Editing an antibody against a Ner DNA-binding protein

The starting design was an antibody Fv, a pair of heavy and light variable domains, set against a Ner winged helix-turn-helix DNA-binding domain-containing protein from Gammaproteobacteria. All structures and binding outcomes described here were computed, and none was measured.

Target sequence: MSKTIKTHSSEPQDWHRQDVLAAVRKKGSNLAELGRQHGYTNSKTVYNVFNVNYPKMQKIIADYLGLAPEEIWPSRYPARIAA

Starting design: VH: QVQLQESGPGLVKPSETLSLTCTVSGGSLFLPHLSWGWIRQPPGKGLEWIGSIDSSGSTYYNPSLKSRVTISVDTSKNQFSLKMNSMTAADTAVYYCARGNIYKYKGSDSPTTLQFAYWGQGTLVTVSS VL: QSALTQPPSVSGAPGQRVAISCTGSSANIGAGYAVHWYQQLPRTAPKLLIYGNSRRRSGVPDRFSGSQSGTSASLVITGLQPEDEADYFCQSYDRSLGRYVFGTGTKVTVL

This is the structural model for those sequences.
Amino acid sequence: MSKTIKTHSSEPQDWHRQDVLAAVRKKGSNLAELGRQHGYTNSKTVYNVFNVNYPKMQKIIADYLGLAPEEIWPSRYPARIAA
Amino acid sequence: QVQLQESGPGLVKPSETLSLTCTVSGGSLFLPHLSWGWIRQPPGKGLEWIGSIDSSGSTYYNPSLKSRVTISVDTSKNQFSLKMNSMTAADTAVYYCARGNIYKYKGSDSPTTLQFAYWGQGTLVTVSS
Amino acid sequence: QSALTQPPSVSGAPGQRVAISCTGSSANIGAGYAVHWYQQLPRTAPKLLIYGNSRRRSGVPDRFSGSQSGTSASLVITGLQPEDEADYFCQSYDRSLGRYVFGTGTKVTVL
């Protein structure tokens, strides 16, 4: 009888939305204000980053925090498939 | 873009204390899910984790070094530091500071892990009389 | 005695495939701690290539891939290029030693 070793998942979890919001506030802003500075007058549009893959907004937030977007949302930046 | 830079003396006498500082630019020390670490590499040899400090201010040390290592933060200067007491010739190495990410992995009993995405250029510390 | 053991060296001609093993134990890779891989070019700091066993960091070429099975992991370089000549280190956590551990290192030589 062969012993099957459990395969480790390689899917890292994204930051919780509250951690993203708190990080932006800790740097002296808030998500709505950051959105306005980039031309987004409706804050609901900015908060949609938590519901859907939204690369432009991900980059705006990540740049503000001094991070790459994949560091915050690794699930949205999967590894490229090797040929 | 975040940059890390080590500073401190390149020469330390045996039994003295090493004091190194890592200056962080383009990033913040206390963002969640980040960790700030010290790793060393003796010339021609492999890498050894010395210790880290996380976003809560908690420190974690390599147990073989713990008795003589202290990692601290100066938030006003956006710096974190390493002190290592009782230096010997075996401690001669390049010392790196690094920023790591802490992740949980989905669908796994695996605990969080730390990978070091950004490194300073390194500073050689020689212990010699 | 290292918690993660790698072959000291591997070599290949340009365009060929090389594989670097990282042999661990039930205290580290076998306990489910993810494996990360670093490239270290001569006289430079390590550079993260692969994290979470198999995920390429942004900007890392597709010719680099990682995998994990049981208590071991592997880094594979296909289409080997002269600039891939470097030292490569795996990294994980060892719960028995209570510390992060790096592999013994592998020098890749491009012939």

Residues are numbered sequentially along each chain, not by an antibody scheme, and those labelled heavy or light belong to the binder. Heavy CDR1 lay across target Trp15, Asp19, Ala23, Lys26, Leu65 and Leu67. Heavy CDR3 made polar contacts with target Glu71 and ran alongside the target loop from His8 to Gln13, forming backbone hydrogen bonds. The light chain reached the same loop, along with target Glu70 and the C-terminal stretch. Each trial was compared with the baseline, meaning the best design up to that point.

Trial 1 changed heavy Phe30 to Asp, light Gly30 to Val and light Ala31 to Gly. The phenylalanine had rested against target Lys26, while neither light residue had a lasting contact. The combination was predicted to be beneficial and became the baseline. Heavy Asp30 only grazed the lysine, the edited light positions stayed out of contact, and light Arg56 let go of target Arg80. An acid may suit the neighbourhood of a lysine, but the contacts did not clearly explain the gain.

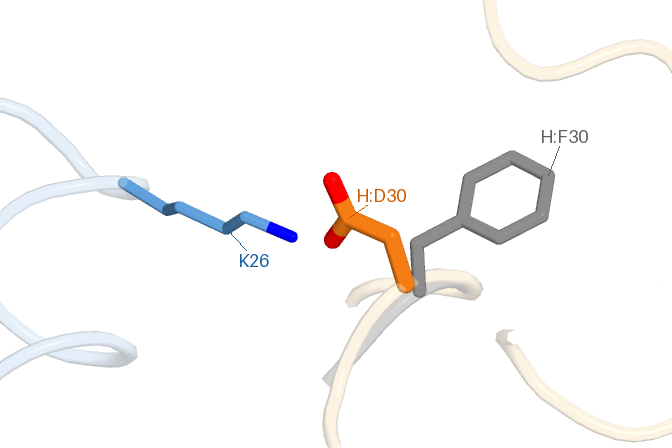
Heavy Phe30 to Asp beside target Lys26, with the old side chain in gray, the new one in orange and the target in blue. These views use one predicted model apiece and draw its polar contacts as dashes; the text counts only contacts that most of the models share.

Trial 2 changed heavy Asp109 to Pro and light Arg55 to Ile. In the baseline, the aspartate had no stable partner, whereas the arginine lay against target Pro12 and hydrogen-bonded to the backbone of target Ser10 and Tyr77. The pair was predicted to be deleterious and was dropped. Isoleucine kept the packing, but its side chain cannot donate hydrogen bonds, a plausible cost. Bonds from heavy Arg99 to target Gly66 and from light Ser58 to target Glu70 also disappeared.

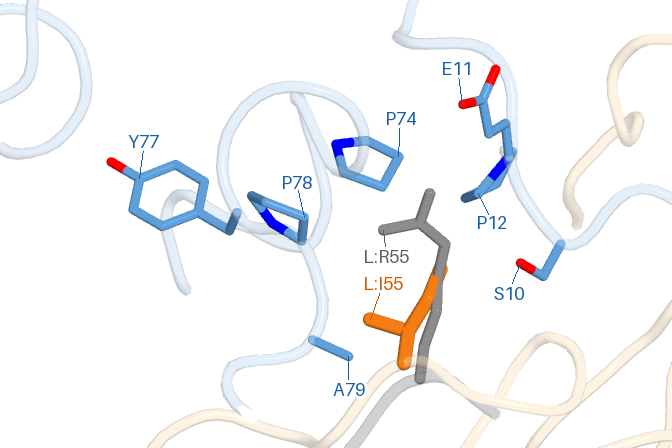
Light Arg55 to Ile, shown with target Ser10, Pro12, Pro74 and Tyr77.

Trial 3 made one edit, heavy Pro32 to Ser, where the proline ring had sat against target Trp15 and Asp19. This was predicted to be strongly deleterious, so proline stayed. Serine merely brushed the aspartate, and neighbouring heavy Leu31 came away from target Leu67. The smaller, polar residue probably supplied too little packing surface and may have loosened the loop.

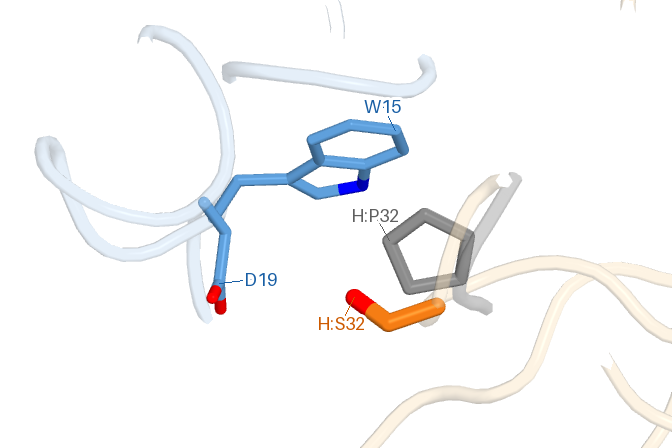
Heavy Pro32 to Ser next to target Trp15 and Asp19.

Trial 4 combined heavy Asn101 to Glu, light Arg57 to Leu and light Ser58 to Thr. The asparagine had packed against and hydrogen-bonded to target Glu71. The serine had bonded to target Glu70, which the arginine only skimmed. The set was predicted to be strongly deleterious and was discarded. Both light positions kept similar contacts, but heavy Glu101, despite a new bond to target Trp15, placed a negative charge beside target Glu71, and the binder shifted. Repulsion between the acids was a likely contributor.

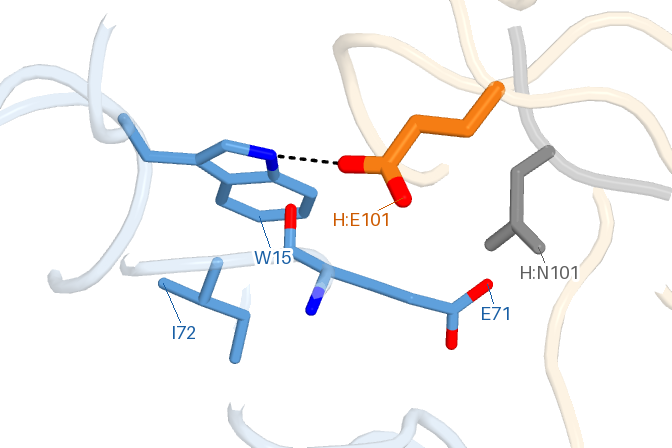
Heavy Asn101 to Glu among target Trp15, Glu71 and Ile72.

Trial 5 changed heavy Pro32 to Leu, heavy Gln115 to Ala and light Arg57 to Gln. The proline had met target Trp15 and Asp19, the glutamine had no regular contact, and the arginine had grazed target Glu70. Predicted to be strongly deleterious, these edits were left behind. Leucine hardly reached the aspartate, the binder moved, and heavy-chain contacts with target Gly66, Leu67 and Glu71 were lost. Hydrophobicity alone apparently did not replace the proline's fit, though the other edits may have contributed.

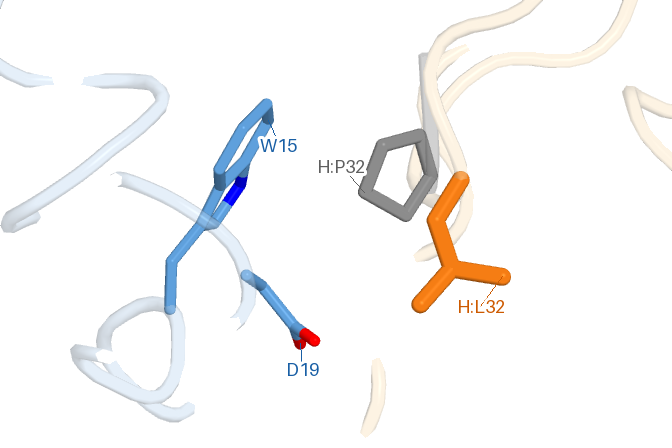
Heavy Pro32 to Leu beside target Trp15 and Asp19.

Trial 6 made three heavy-chain edits: Pro32 to Phe, Leu34 to Asp and Ser110 to Tyr. The proline had lain on target Trp15 and Asp19 and the leucine on target Leu67, while the serine had no consistent partner. The result was predicted to be strongly deleterious, and the baseline stood. The binder could not be placed reliably, leaving no new contacts to interpret. A bulky ring at the proline site and a charge facing a leucine were both possible causes.

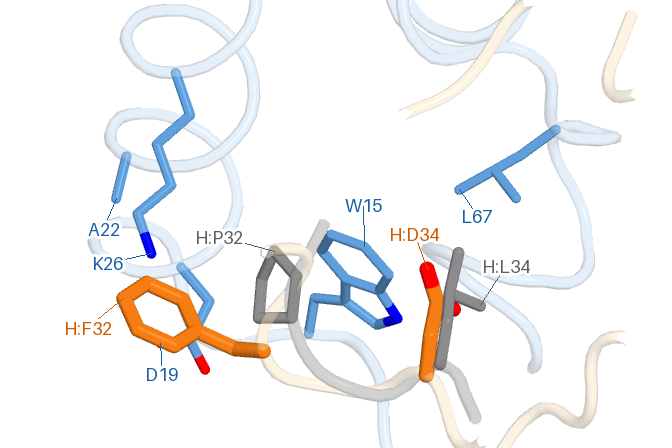
Heavy Pro32 to Phe and Leu34 to Asp, with target Trp15, Asp19 and Leu67.

Trial 7 changed heavy Leu31 to Tyr and heavy Tyr105 to Gly. The leucine had touched target Ala23 and Leu67, and the tyrosine had covered target Ser10, Glu11 and Pro12. Together the edits were predicted to be strongly deleterious, and neither was kept. Heavy Tyr31 packed against target Ala23 and Leu65 and bonded to the latter's backbone, but the glycine scarcely met the target loop, and the pose changed. Removing the ring from that loop probably cost more than the new contacts returned.

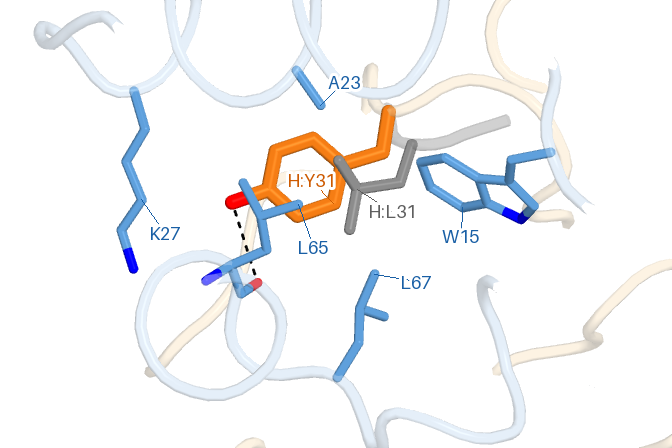
Heavy Leu31 to Tyr near target Ala23, Leu65 and Leu67.

Trial 8 changed only heavy Tyr105 to Ser, replacing the ring that lay along target Ser10, Glu11 and Pro12. The edit was predicted to be strongly deleterious and was rejected. Serine bonded to the backbone of target Ser9, but the binder shifted, and heavy Tyr103 lost its bond to target Glu71 and its packing with target Pro74. Taken with the glycine variant, this suggested that the broad ring helped seat heavy CDR3 in a way one hydrogen bond could not.

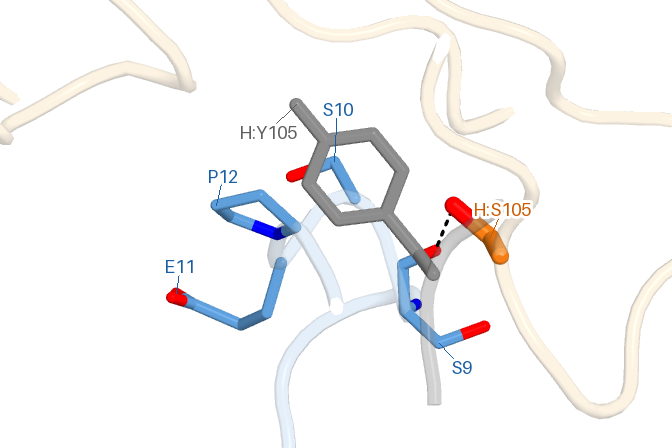
Heavy Tyr105 to Ser along target Ser9, Ser10, Glu11 and Pro12.

Trial 9 paired heavy Pro32 to Ile with light Tyr51 to Trp. The proline had contacted target Trp15 and Asp19, and the tyrosine, a framework residue, had lightly touched target Pro74 and Tyr77. The pair was predicted to be neutral, leaving the baseline unchanged. Isoleucine packed against the aspartate, as serine and leucine had not, and the new tryptophan settled on target Pro12 and Pro74. Either isoleucine was a tolerable substitute or the larger light-chain ring offset its cost.

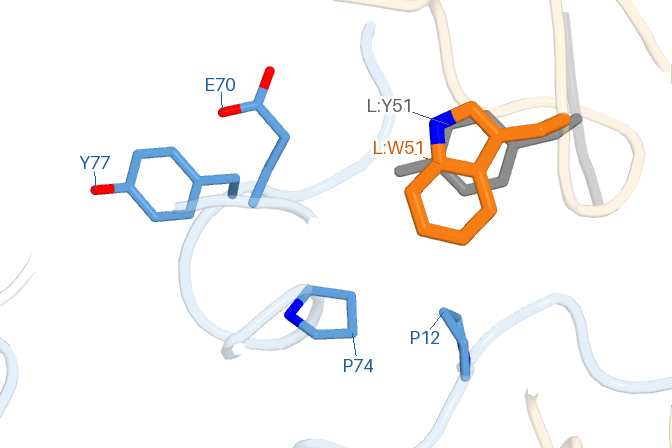
Light Tyr51 to Trp with target Pro12, Glu70, Pro74 and Tyr77.

Trial 10 changed heavy Tyr103 to Arg and light Ser54 to Ile. The tyrosine had packed against target Pro12, Glu71 and Pro74 and bonded to the glutamate's backbone, while the serine had just reached target Ser10. These edits were predicted to be beneficial, and both were carried forward. Arginine retained only the contact with target Pro74, and isoleucine now packed against target Ser10. That packing, or a positive charge near target Glu70 and Glu71, may have helped, although the arginine formed no salt bridge.

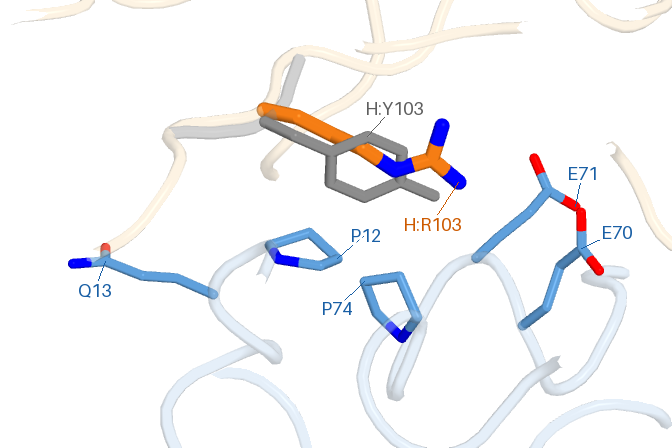
Heavy Tyr103 to Arg among target Pro12, Glu70, Glu71 and Pro74.

Trial 11 changed heavy Ser28 to Phe, at a position with no persistent target contact. Predicted to be beneficial, the edit joined the baseline. The ring lay against target Lys27 and Leu65. Nearby, heavy Asp30 gained a salt bridge to target Lys27 and a backbone hydrogen bond to target Lys26, and heavy Leu31 reached target Leu65. The phenylalanine probably covered unused nonpolar surface, including the lysine's carbon chain, and steadied the surrounding loop.

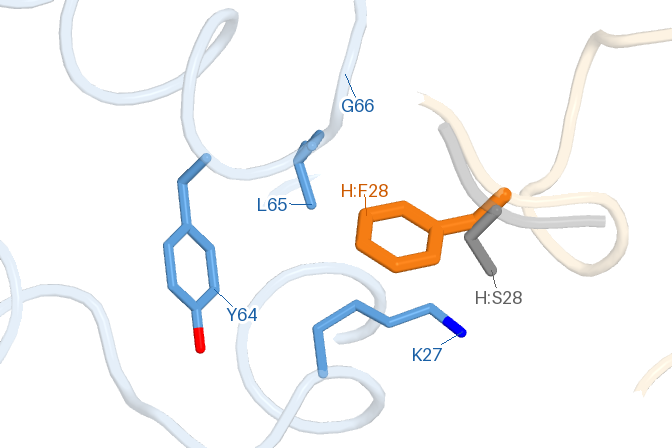
Heavy Ser28 to Phe beside target Lys27, Tyr64 and Leu65.

Trial 12 combined heavy Asn101 to Leu, light Gly32 to Ser and light Arg56 to Lys. The asparagine had bonded to target Glu71, while the glycine and arginine had brushed target His8 and Glu70, respectively. This set was predicted to be deleterious and was not retained. Leucine kept the packing on target Glu71 without the bond. The binder moved, light Lys56 engaged target Arg80 and heavy Arg103 paired with target Glu70, but heavy Arg99 and light Ser58 lost hydrogen bonds. As in trial 4, the result was consistent with target Glu71 preferring a hydrogen-bond donor at heavy position 101.

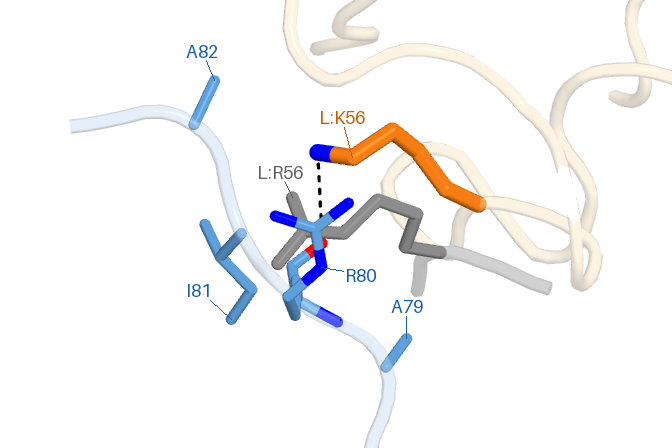
Light Arg56 to Lys near target Ala79, Arg80 and Ile81.

Trial 13 changed light Arg56 to Ile, replacing a residue in marginal contact with target Glu70. The effect was predicted to be neutral, and arginine remained. Isoleucine packed against target Ala79 and Arg80 and made a backbone bond to target Pro78, while light Ser58 lost a bond to target Glu70. The gains and the loss may have cancelled, or contacts with the target's tail may have been worth little.

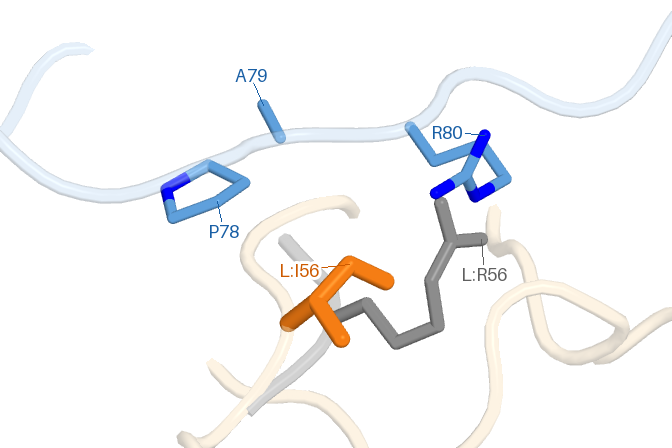
Light Arg56 to Ile alongside target Pro78, Ala79 and Arg80.

Trial 14 changed heavy Phe28 to Leu, light Val30 to Ala and light Gly52 to Asn. The phenylalanine had covered target Lys27 and Leu65, the valine had grazed target Thr4 and Ile5, and the glycine had skimmed target His8. The edits were predicted to be strongly deleterious and were set aside. In a shifted pose, leucine met target Lys26 and Lys27 but missed target Leu65. Heavy Asp30 lost its salt bridge to target Lys27, and heavy Leu31 left target Leu65 and Leu67. This supported an anchoring role for the ring, without excluding harm from the light-chain edits.

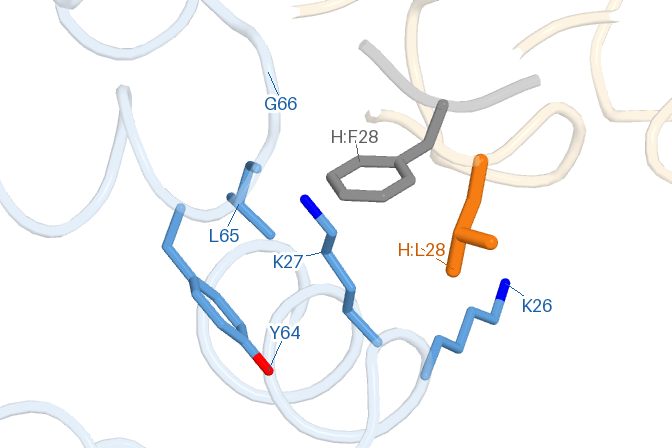
Heavy Phe28 to Leu with target Lys26, Lys27 and Leu65.

Trial 15 changed heavy Asp30 to Phe, heavy His33 to Gly and light Val30 to Gly. The aspartate had formed salt bridges with target Lys26 and Lys27. The histidine had rested on target Trp15 and bonded to target Asp19, and the valine had faintly touched target Thr4 and Ile5. The combination was predicted to be strongly deleterious, so the baseline held. No dependable placement emerged. Losing the salt bridges or the histidine's contacts could have been responsible, but their effects could not be separated.

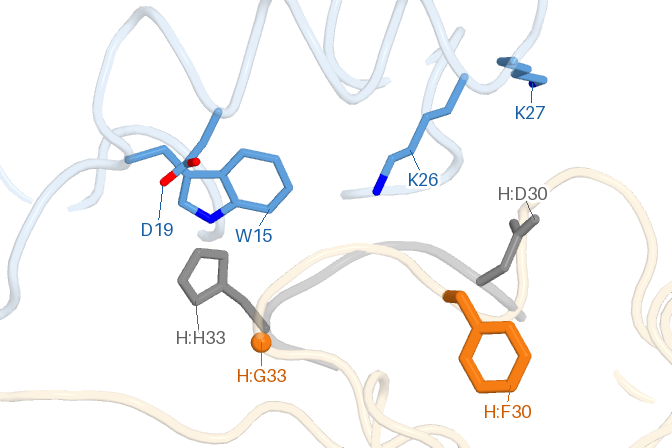
Heavy Asp30 to Phe and His33 to Gly, with target Trp15, Asp19, Lys26 and Lys27.

The best design overall came from trial 11. It carried heavy Ser28 to Phe, Phe30 to Asp and Tyr103 to Arg, with light Gly30 to Val, Ala31 to Gly and Ser54 to Ile. Together these were predicted to be strongly beneficial relative to the start, and the interface was modelled with confidence.

Final design: VH: QVQLQESGPGLVKPSETLSLTCTVSGGFLDLPHLSWGWIRQPPGKGLEWIGSIDSSGSTYYNPSLKSRVTISVDTSKNQFSLKMNSMTAADTAVYYCARGNIRKYKGSDSPTTLQFAYWGQGTLVTVSS VL: QSALTQPPSVSGAPGQRVAISCTGSSANIVGGYAVHWYQQLPRTAPKLLIYGNIRRRSGVPDRFSGSQSGTSASLVITGLQPEDEADYFCQSYDRSLGRYVFGTGTKVTVL

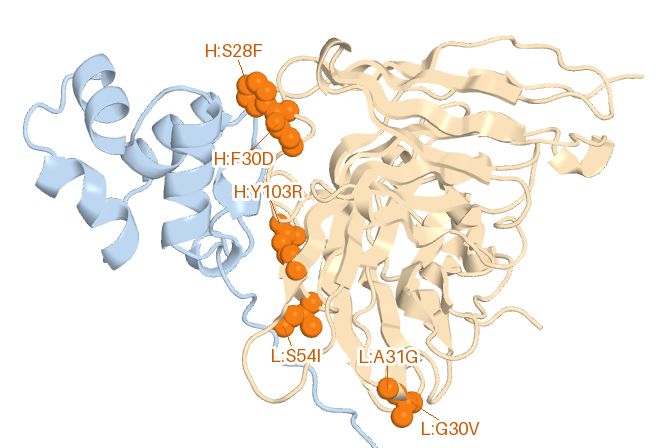
The whole final complex, with the target in pale blue, the binder in pale orange and side chains that differ from the start as orange spheres.

For this target, the predictions favored an interface carried mainly by two heavy-chain loops. In heavy CDR1, that meant an aromatic ring at position 28 against target Lys27 and Leu65, an acid at 30 facing target Lys26 and Lys27, leucines at 31 and 34 over the target's Leu65 and Leu67 patch, and proline at 32 and histidine at 33 by target Trp15 and Asp19. In heavy CDR3, it meant Arg99 and Asn101 meeting target Glu71, and Tyr105 lying along the target loop from His8 to Pro12, flanked by backbone hydrogen bonds. Single edits supported heavy Phe28, Pro32 and Tyr105 most directly. Heavy Arg103 and light Ile54 were favored as a pair, and light Arg55 appeared useful as a donor to the target backbone. The predictions argued against small residues at heavy 105, serine at heavy 32 and, less certainly, acids facing target Glu71 or Leu67. They showed no net reward for extra contacts with the target's C-terminal tail.